Designing a nanobody against a putative VirB7 lipoprotein

The target is the putative type IV secretion system lipoprotein VirB7 from unclassified Bacteroidota, or possibly one domain of it: MNRITFLAFAIFALTSCQSDSAKEIPAGVISRDSMVKIMADVHIAEARIQISDIRNSNPALKNTYIQEVLRRAGTDTARFNFSFKYYSGNPERFASMYEEVIIEISKKQAKQ

The starting binder is a nanobody: EVQLVESGGGLVQAGGSLRLSCVASGITFRTLAQAWYRQPPGNERDWVATITVFMPNDADSVKGRFTVSRDNAKNTLYLQMNSLEPEDTATYYCWDFQRKIWGQGTLVTVSS

Here is the predicted structure of the unmutated complex.
């Protein structure tokens, strides 16, 4: 009986599982987990802008505020929009993402 | 129960315009995200445009020609379609990301 065979099989199985479950996203697309958090932050920022009435006084300041939210998350408007188009092109995946975004918003609001 | 009902489809000449509506009934809480999709004859359902609380987005194939908007007081999603082309012929569906429901669809036919 070859005990080395069992060890080698276990190692290959773990490697195969990671390879099979590896997420394939195009270059330049924000990861799903990061995108969920960024979208939640943008939603919260949009709500704060609406409450503060900034949108009526200075539309350029609204854009600057949203751009700063994206910059602090390590991205920019172009990469965020590119990533948004990628994820929103698959309706079931995007619906699942949006459930997580709503949960993330709720978590951030509960910490206040 | 929540239902989505699309309307405003019909036959239109190339270069023409149509406005689609999607009325949600049975809604008891605010809608955060909705989309328009279309299914050309004999093809898969394709994303057209999404509207959320932070920004709208549209597919490259309809960019600059279609505008998505909402009237939250009426729970109505709109799609303004301008400069229509025969390739825009499809059944148009609205989608609610929070409730994971489709409308019944409204047929748009663009003749040359």
């Amino acid at each position: 009986m070859n005990r080395i065979t069992f060890l080698a099989f276990a190692i290959f199985a773990l490697t195969s599982c990671q390879s099979d479950s590896a997420k394939e996203i195009p270059a330049g697309v924000i990861s799903r987990d990061s995108m969920v958090k960024i979208m939640a932050d943008v939603h919260i920022a949009e709500a704060r802008i609406q409450i503060s009435d900034i949108r009526n006084s200075n539309p350029a300041l609204k854009n600057t505020y949203i751009q700063e939210v994206l910059r602090r998350a390590g991205t920019d408007t172009a990469r965020f929009n590119f990533s948004f188009k990628y994820y929103s092109g698959n309706p079931e995946r995007f619906a699942s993402m949006y459930e997580e975004v709503i949960i993330e918003i709720s978590k951030k609001q509960a910490k206040q | 129960e929540v239902q989505l009902v699309e309307s405003g489809g019909g036959l239109v000449q190339a270069g023409g315009s149509l406005r689609l509506s999607c009325v949600a009934s049975g809604i008891t809480f605010r809608t955060l995200a909705q989309a328009w999709y279309r299914q050309p004859p004999g093809n898969e359902r394709d994303w057209v445009a999404t509207i959320t609380v932070f920004m709208p987005n549209d597919a490259d194939s309809v960019k600059g020609r279609f505008t998505v908007s909402r009237d939250n007081a009426k729970n109505t999603l709109y799609l303004q379609m301008n400069s229509l082309e025969p390739e825009d012929t499809a059944t148009y569906y609205c989608w609610d990301f929070q409730r994971k429901i489709w409308g019944q669809g409204t047929l748009v036919t663009v003749s040359s």

The site is almost entirely helical, comprising target residues between Val42 and Gln50, Lys62, and a stretch from Phe80 to Ile102. It mixes aromatic and aliphatic side chains with charged ones. Both chains are numbered sequentially, without an antibody numbering scheme. All structures and changes in binding described here are predictions, not measurements.

Trial 1. The starting nanobody has no reliable placement on the target, so its contacts are unknown. What happens with N57V in its CDR2 loop, together with F97N and K100R in CDR3?

Result: Predicted binding is improved, and this design becomes the current lead. Binder Asn97 lies against target Phe94 and Ala95 and hydrogen-bonds to the Ala95 backbone. Binder Arg100 forms salt bridges with target Glu92 and Glu99 and rests on Ala95, while Val57 has no consistent partner. The polar contacts plausibly anchor CDR3, but the three changes cannot be credited separately here.

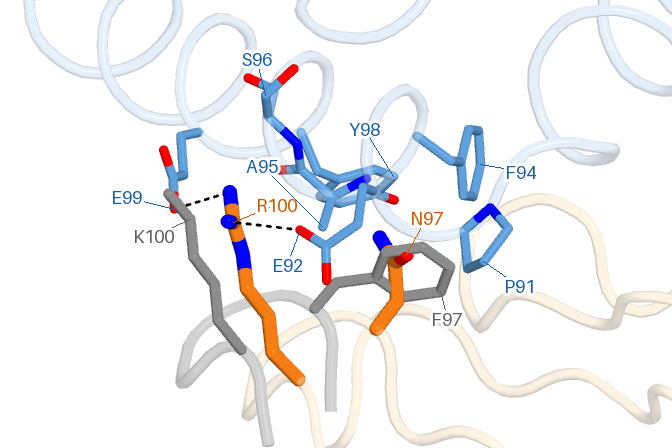
F97N and K100R near target Glu92, Phe94, Ala95 and Glu99, with old side chains gray, new ones orange and target residues blue. Throughout, dashed lines are the polar contacts of just the one model drawn; the text goes by what most predictions agree on, which may be fewer bonds.

Trial 2. In CDR2, binder Val53 grazes target Glu46, and binder Asp58 makes no lasting contact. How does the design fare with V53P and D58Y?

Result: The modelled interface improves, and both changes enter the current lead. Pro53 settles against target His43, and Tyr58 brushes target Lys85. Proline restricts backbone motion and may steady the loop, although either change could be responsible.

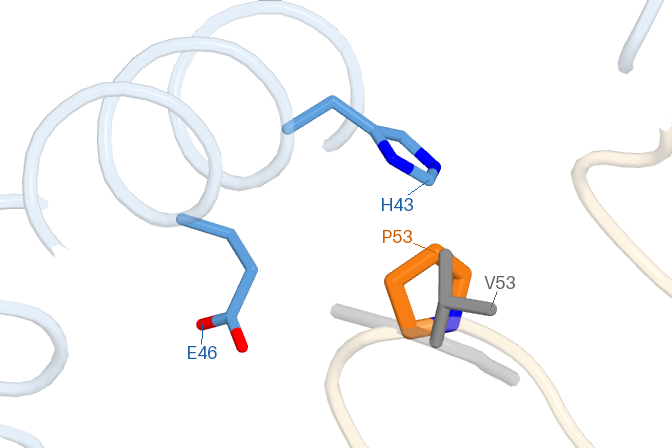
V53P with target His43 and Glu46.

Trial 3. Binder Leu32, in CDR1, sits against target Tyr98 and Ile102, while binder Tyr58 lightly touches Lys85. What follows from combining L32W with the reversal Y58D?

Result: Predicted binding is reduced, and neither change is kept. Trp32 contacts target Glu99 instead, and Asp58 finds no regular partner. Binder Arg100 gains a hydrogen bond to Ser96, but binder Phe54 loses target Phe84 and binder Met55 loses Asn81. The bulky indole may shift the nanobody, though its effect cannot be separated from the reversal.

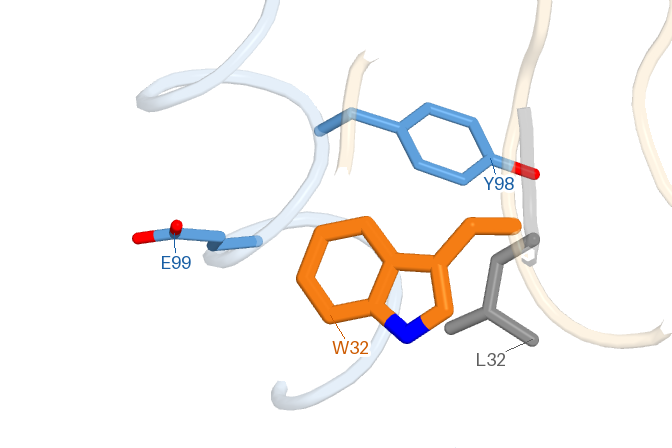
L32W with target Tyr98 and Glu99, the old binder overlaid on the new pose.

Trial 4. In the current lead, binder Val57 now nestles against target Phe84 and Lys85. What does V57L do?

Result: The variant is expected to be a much weaker binder and is dropped. It has no dependable pose. Leucine is also hydrophobic, but it is longer and branches farther from the backbone, so the spot may suit valine's compact shape.

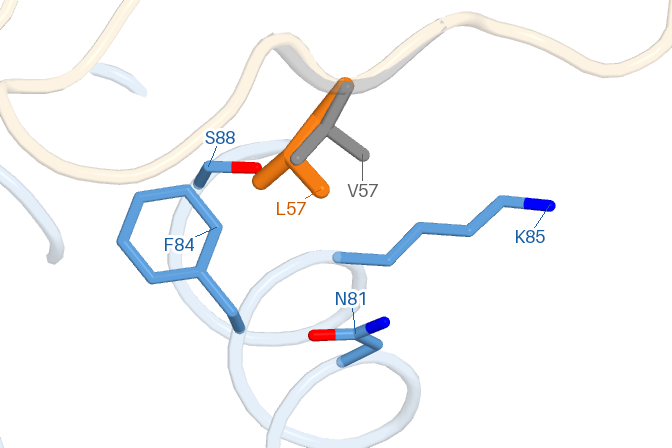
V57L overlaid on the earlier pose, beside target Phe84 and Lys85.

Trial 5. Binder Phe54, in CDR2, contacts target Val42, His43, Phe80 and Phe84. What is the effect of F54N?

Result: The modelled interface deteriorates, so Phe54 stays. Asn54 touches target Glu46 in place of that cluster, and binder Met55 loses Asn81. A small polar amide probably cannot cover this largely nonpolar patch as a phenyl ring does.

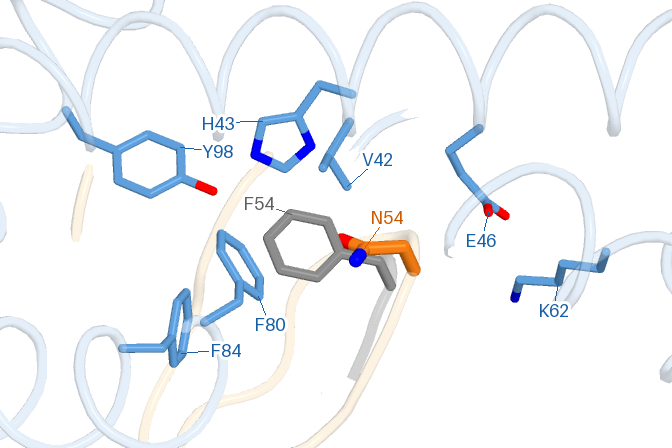
F54N among target Val42, His43, Glu46, Phe80 and Phe84.

Trial 6. Binder Asn97 lies on target Phe94 and Ala95, with a hydrogen bond to the Ala95 backbone. How does N97G compare?

Result: The change is predicted to be very harmful and is discarded. The nanobody can no longer be placed with confidence. Glycine offers no side chain for packing or hydrogen bonding, and its flexibility may also loosen CDR3.

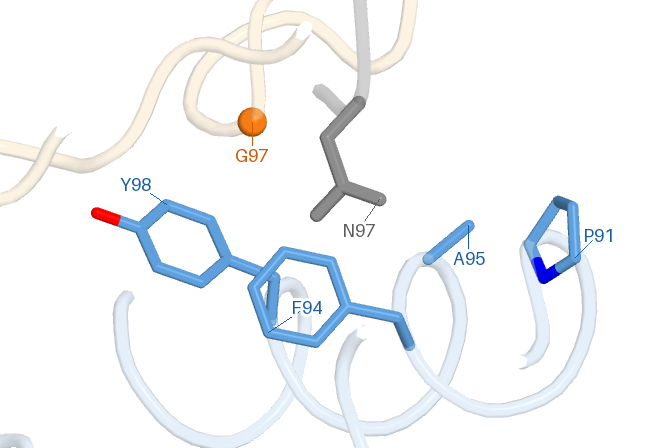
N97G beside target Phe94 and Ala95.

Trial 7. Alongside Asn97 on target Phe94 and Ala95, binder Arg100 pairs with target Glu92 and Glu99. What if N97F and R100K restore the starting residues?

Result: Predicted binding is sharply reduced, with no reliable pose, and the current lead stands. Phenylalanine lacks a hydrogen-bonding side chain, and lysine, though still positive, may span the glutamates less well than arginine's broad guanidinium group. The pair matters, but their individual shares are unresolved.

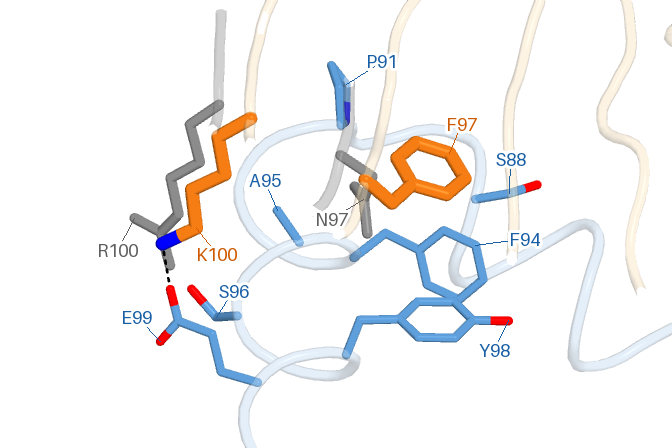
N97F and R100K near target Phe94, Ala95 and Glu99.

Trial 8. Binder Met55, in CDR2, rests on target Phe80, Asn81 and Phe84. What comes of M55L?

Result: The variant is expected to be a stronger binder and becomes the current lead. Leu55 only skims those same residues, but binder Thr50 gains contact with target Phe94, and binder Pro53 with Glu46. The shorter, less flexible side chain may let its neighbours seat better, since its own contacts do not explain the gain.

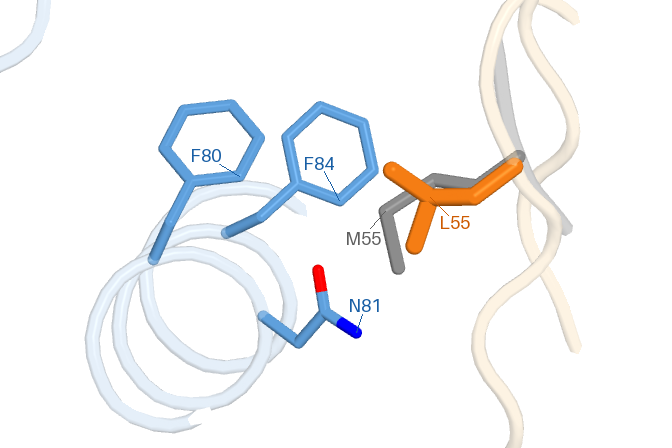
M55L with target Phe80, Asn81 and Phe84.

Trial 9. Binder Asn97 now hydrogen-bonds to the backbone of both target Phe94 and Ala95, and Arg100 still bridges Glu92 and Glu99. With Leu55 in place, how do N97F and R100K fare?

Result: The modelled interface again deteriorates badly, leaving no trustworthy pose, and the pair is rejected. Leu55 does not appear to compensate for altering these CDR3 residues.

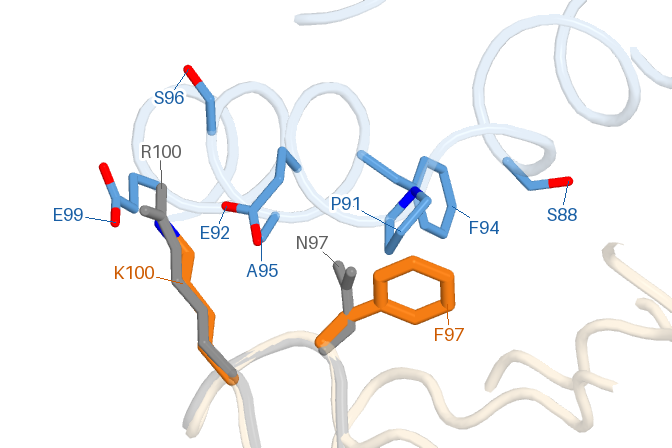
N97F and R100K overlaid on the earlier pose, near target Glu92, Phe94, Ala95 and Glu99.

Trial 10. Binder Arg100 lies over target Ala95 between its salt bridges to Glu92 and Glu99. What happens with R100L alone?

Result: Predicted binding is greatly reduced, so arginine is retained. No convincing placement emerges. Leucine could cover an alanine, but it lacks the charge and reach to engage the glutamates, which probably accounts for the loss.

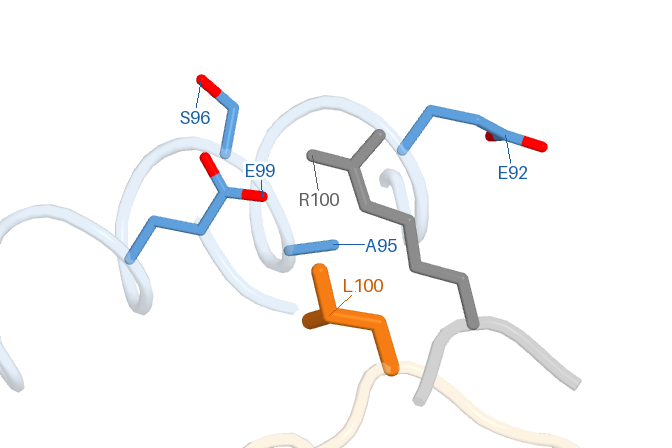
R100L with target Glu92, Ala95 and Glu99.

Trial 11. Binder Trp95, in CDR3, presses against target Pro91. What does W95K bring?

Result: This change is predicted to be severely harmful and is not adopted. The pose becomes uncertain. Aromatic rings stack well on proline, and a flexible, charged lysine probably cannot replace that flat surface. The tryptophan may also support the nanobody's own loop.

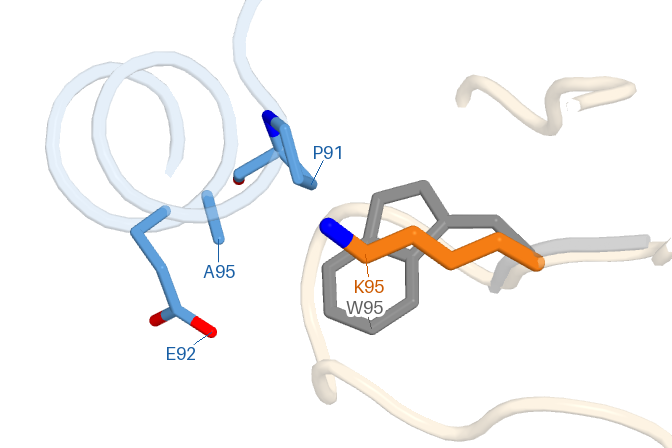
W95K overlaid on the earlier pose, near target Pro91 and Glu92.

Trial 12. Binder Asn97 both packs against target Phe94 and Ala95 and bonds to their backbone. How does N97M perform?

Result: A much weaker binder is expected, and Asn97 remains. Met97 touches Phe94, Ala95 and Tyr98 but makes no backbone hydrogen bonds. Binder Arg100 gains a bond to Ser96, while binder Leu32, Thr50 and Phe54 lose target Ile102, Ser88 and His43, respectively. Together with the glycine variant, this suggests that the amide's hydrogen bonding matters and that packing alone cannot replace it.

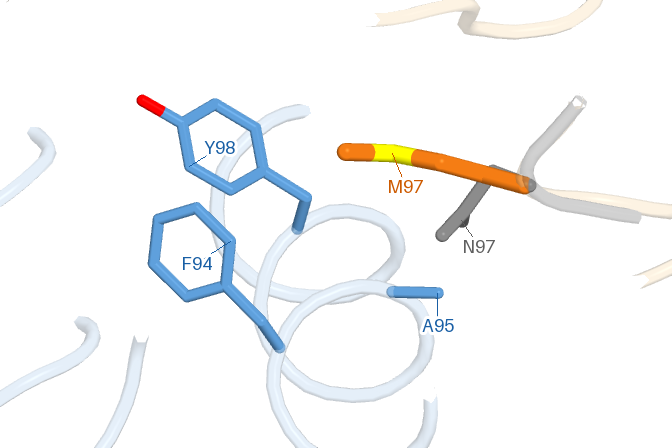
N97M with target Phe94, Ala95 and Tyr98, the old binder overlaid on the new pose.

Trial 13. Binder Ala33, in CDR1, sits against target Tyr98. What is the outcome of A33I?

Result: The modelled interface deteriorates greatly, and the change is set aside. With no credible pose to inspect, the reason is uncertain, but a branched isoleucine may crowd a space sized for a methyl group.

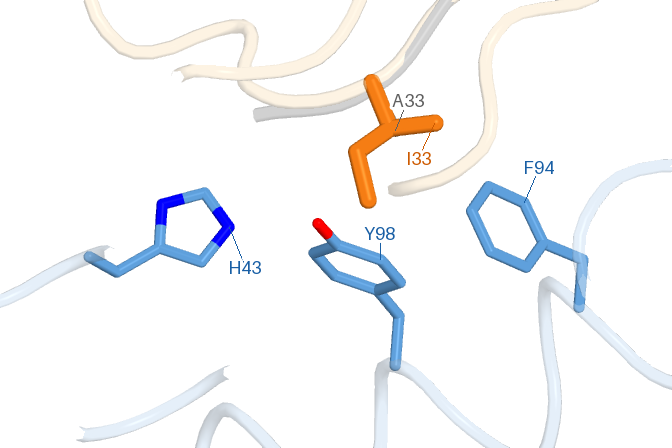
A33I overlaid on the earlier pose, near target His43, Phe94 and Tyr98.

Trial 14. Binder Leu32 contacts target His43, Tyr98 and Ile102. Binder Phe54 meets Val42, His43, Phe80 and Phe84, and Asn97 bonds to the backbone of Phe94 and Ala95. What do L32A, F54L and N97L do together?

Result: Predicted binding is heavily reduced, and none is carried forward. Ala32 has no stable contact, Leu54 keeps only Val42, and Leu97 touches Phe94 and Tyr98 without the hydrogen bonds. Elsewhere, binder Trp47 and Thr52 gain contacts while Thr50, Pro53 and Val57 lose some. Lost packing and lost hydrogen bonds may both contribute, so no single change takes the blame.

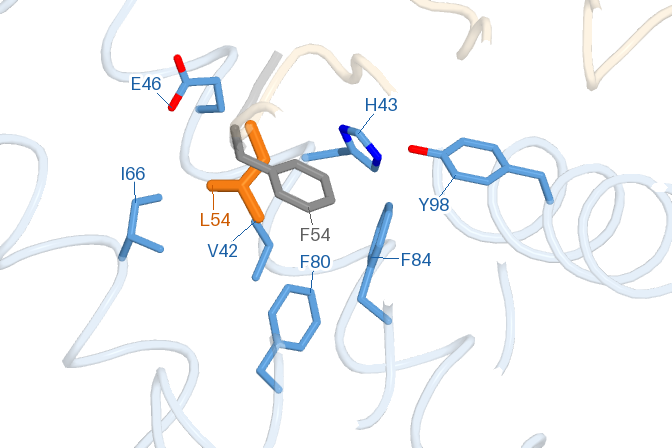
F54L among target Val42, His43, Phe80 and Phe84.

Trial 15. Binder Pro56, in CDR2, has no persistent contact with the target. What happens with P56T?

Result: The change is predicted to be helpful and joins the current lead. Thr56 also makes no steady contact, but binder Leu55 closes on target Asn81, and binder Tyr58 gains a backbone hydrogen bond to Lys85. Binder Thr50 loses Phe94, and Pro53 loses His43. The effect seems indirect, perhaps because removing proline lets the loop adjust.

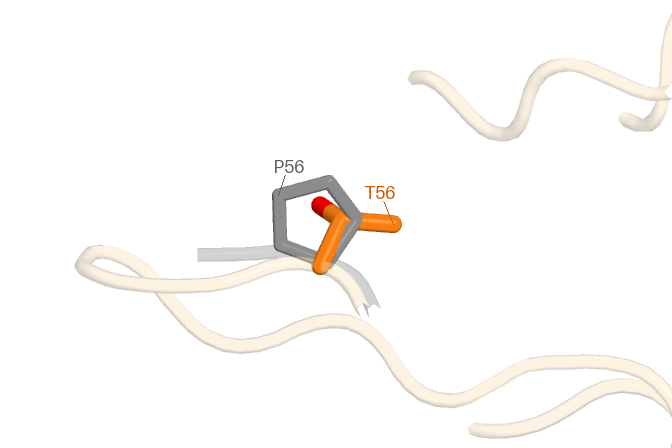
P56T, with no target residue close enough to be drawn.

Trial 16. Binder Phe54 still lies among target Val42, His43, Phe80 and Phe84. How does F54S turn out?

Result: The variant is expected to be a far weaker binder and is not kept. Ser54 just grazes target Val42 and Glu46. Binder Leu32 loses His43, and the Tyr58 bond to Lys85 disappears. Like asparagine, serine probably leaves the nonpolar patch poorly filled.

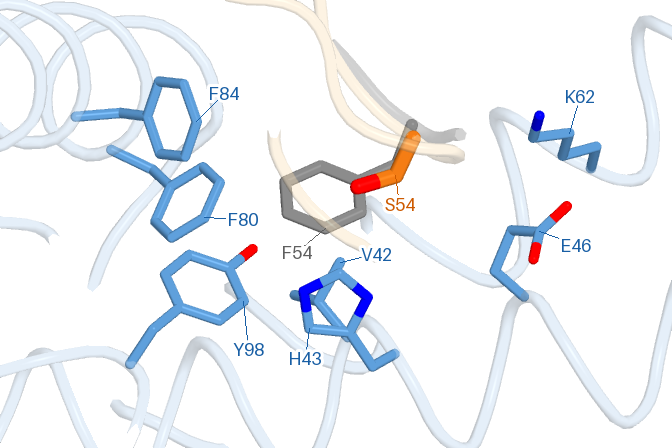
F54S among target Val42, His43, Glu46, Phe80 and Phe84.

The best design overall comes from trial 15 and carries V53P, M55L, P56T, N57V, D58Y, F97N and K100R. Its modelled interface is confident and far better than the start. Its sequence is: EVQLVESGGGLVQAGGSLRLSCVASGITFRTLAQAWYRQPPGNERDWVATITPFLTVYADSVKGRFTVSRDNAKNTLYLQMNSLEPEDTATYYCWDNQRRIWGQGTLVTVSS

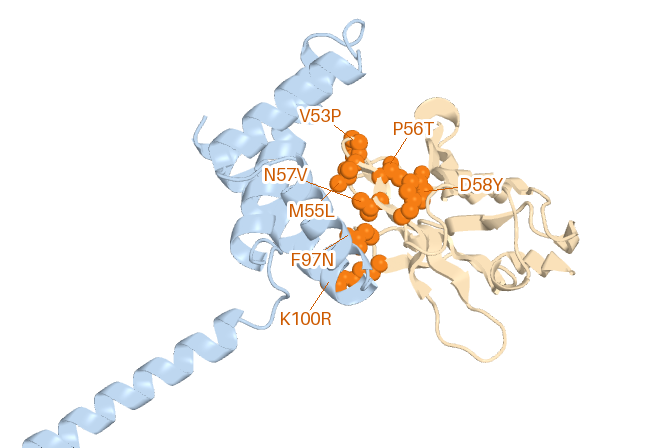
The whole final complex, with the target pale blue, the binder pale orange and side chains that differ from the start as orange spheres.

For this target, the predictions favor hydrophobic packing alongside specific polar contacts. In the binder's CDR3, they favor asparagine at 97 to hydrogen-bond with the backbone of target Phe94 and Ala95, arginine at 100 to bridge Glu92 and Glu99, and tryptophan at 95 against Pro91. Binder framework residues Tyr37 and Trp102 also meet Pro91, and Asp60 pairs with target Lys85, though none of these is varied.

In CDR2, the predictions favor an aromatic ring at 54 for the patch formed by target Val42, His43, Phe80 and Phe84, with leucine at 55, threonine at 56 and compact valine at 57. Pro53 and Tyr58 are supported only as a pair. In CDR1, alanine at 33 suits target Tyr98, as does leucine at 32, on less direct evidence. The predictions argue against extra bulk at 33 or 57, small polar residues at 54, lysine at 95, and giving up the hydrogen bonds at 97 or the salt bridges at 100.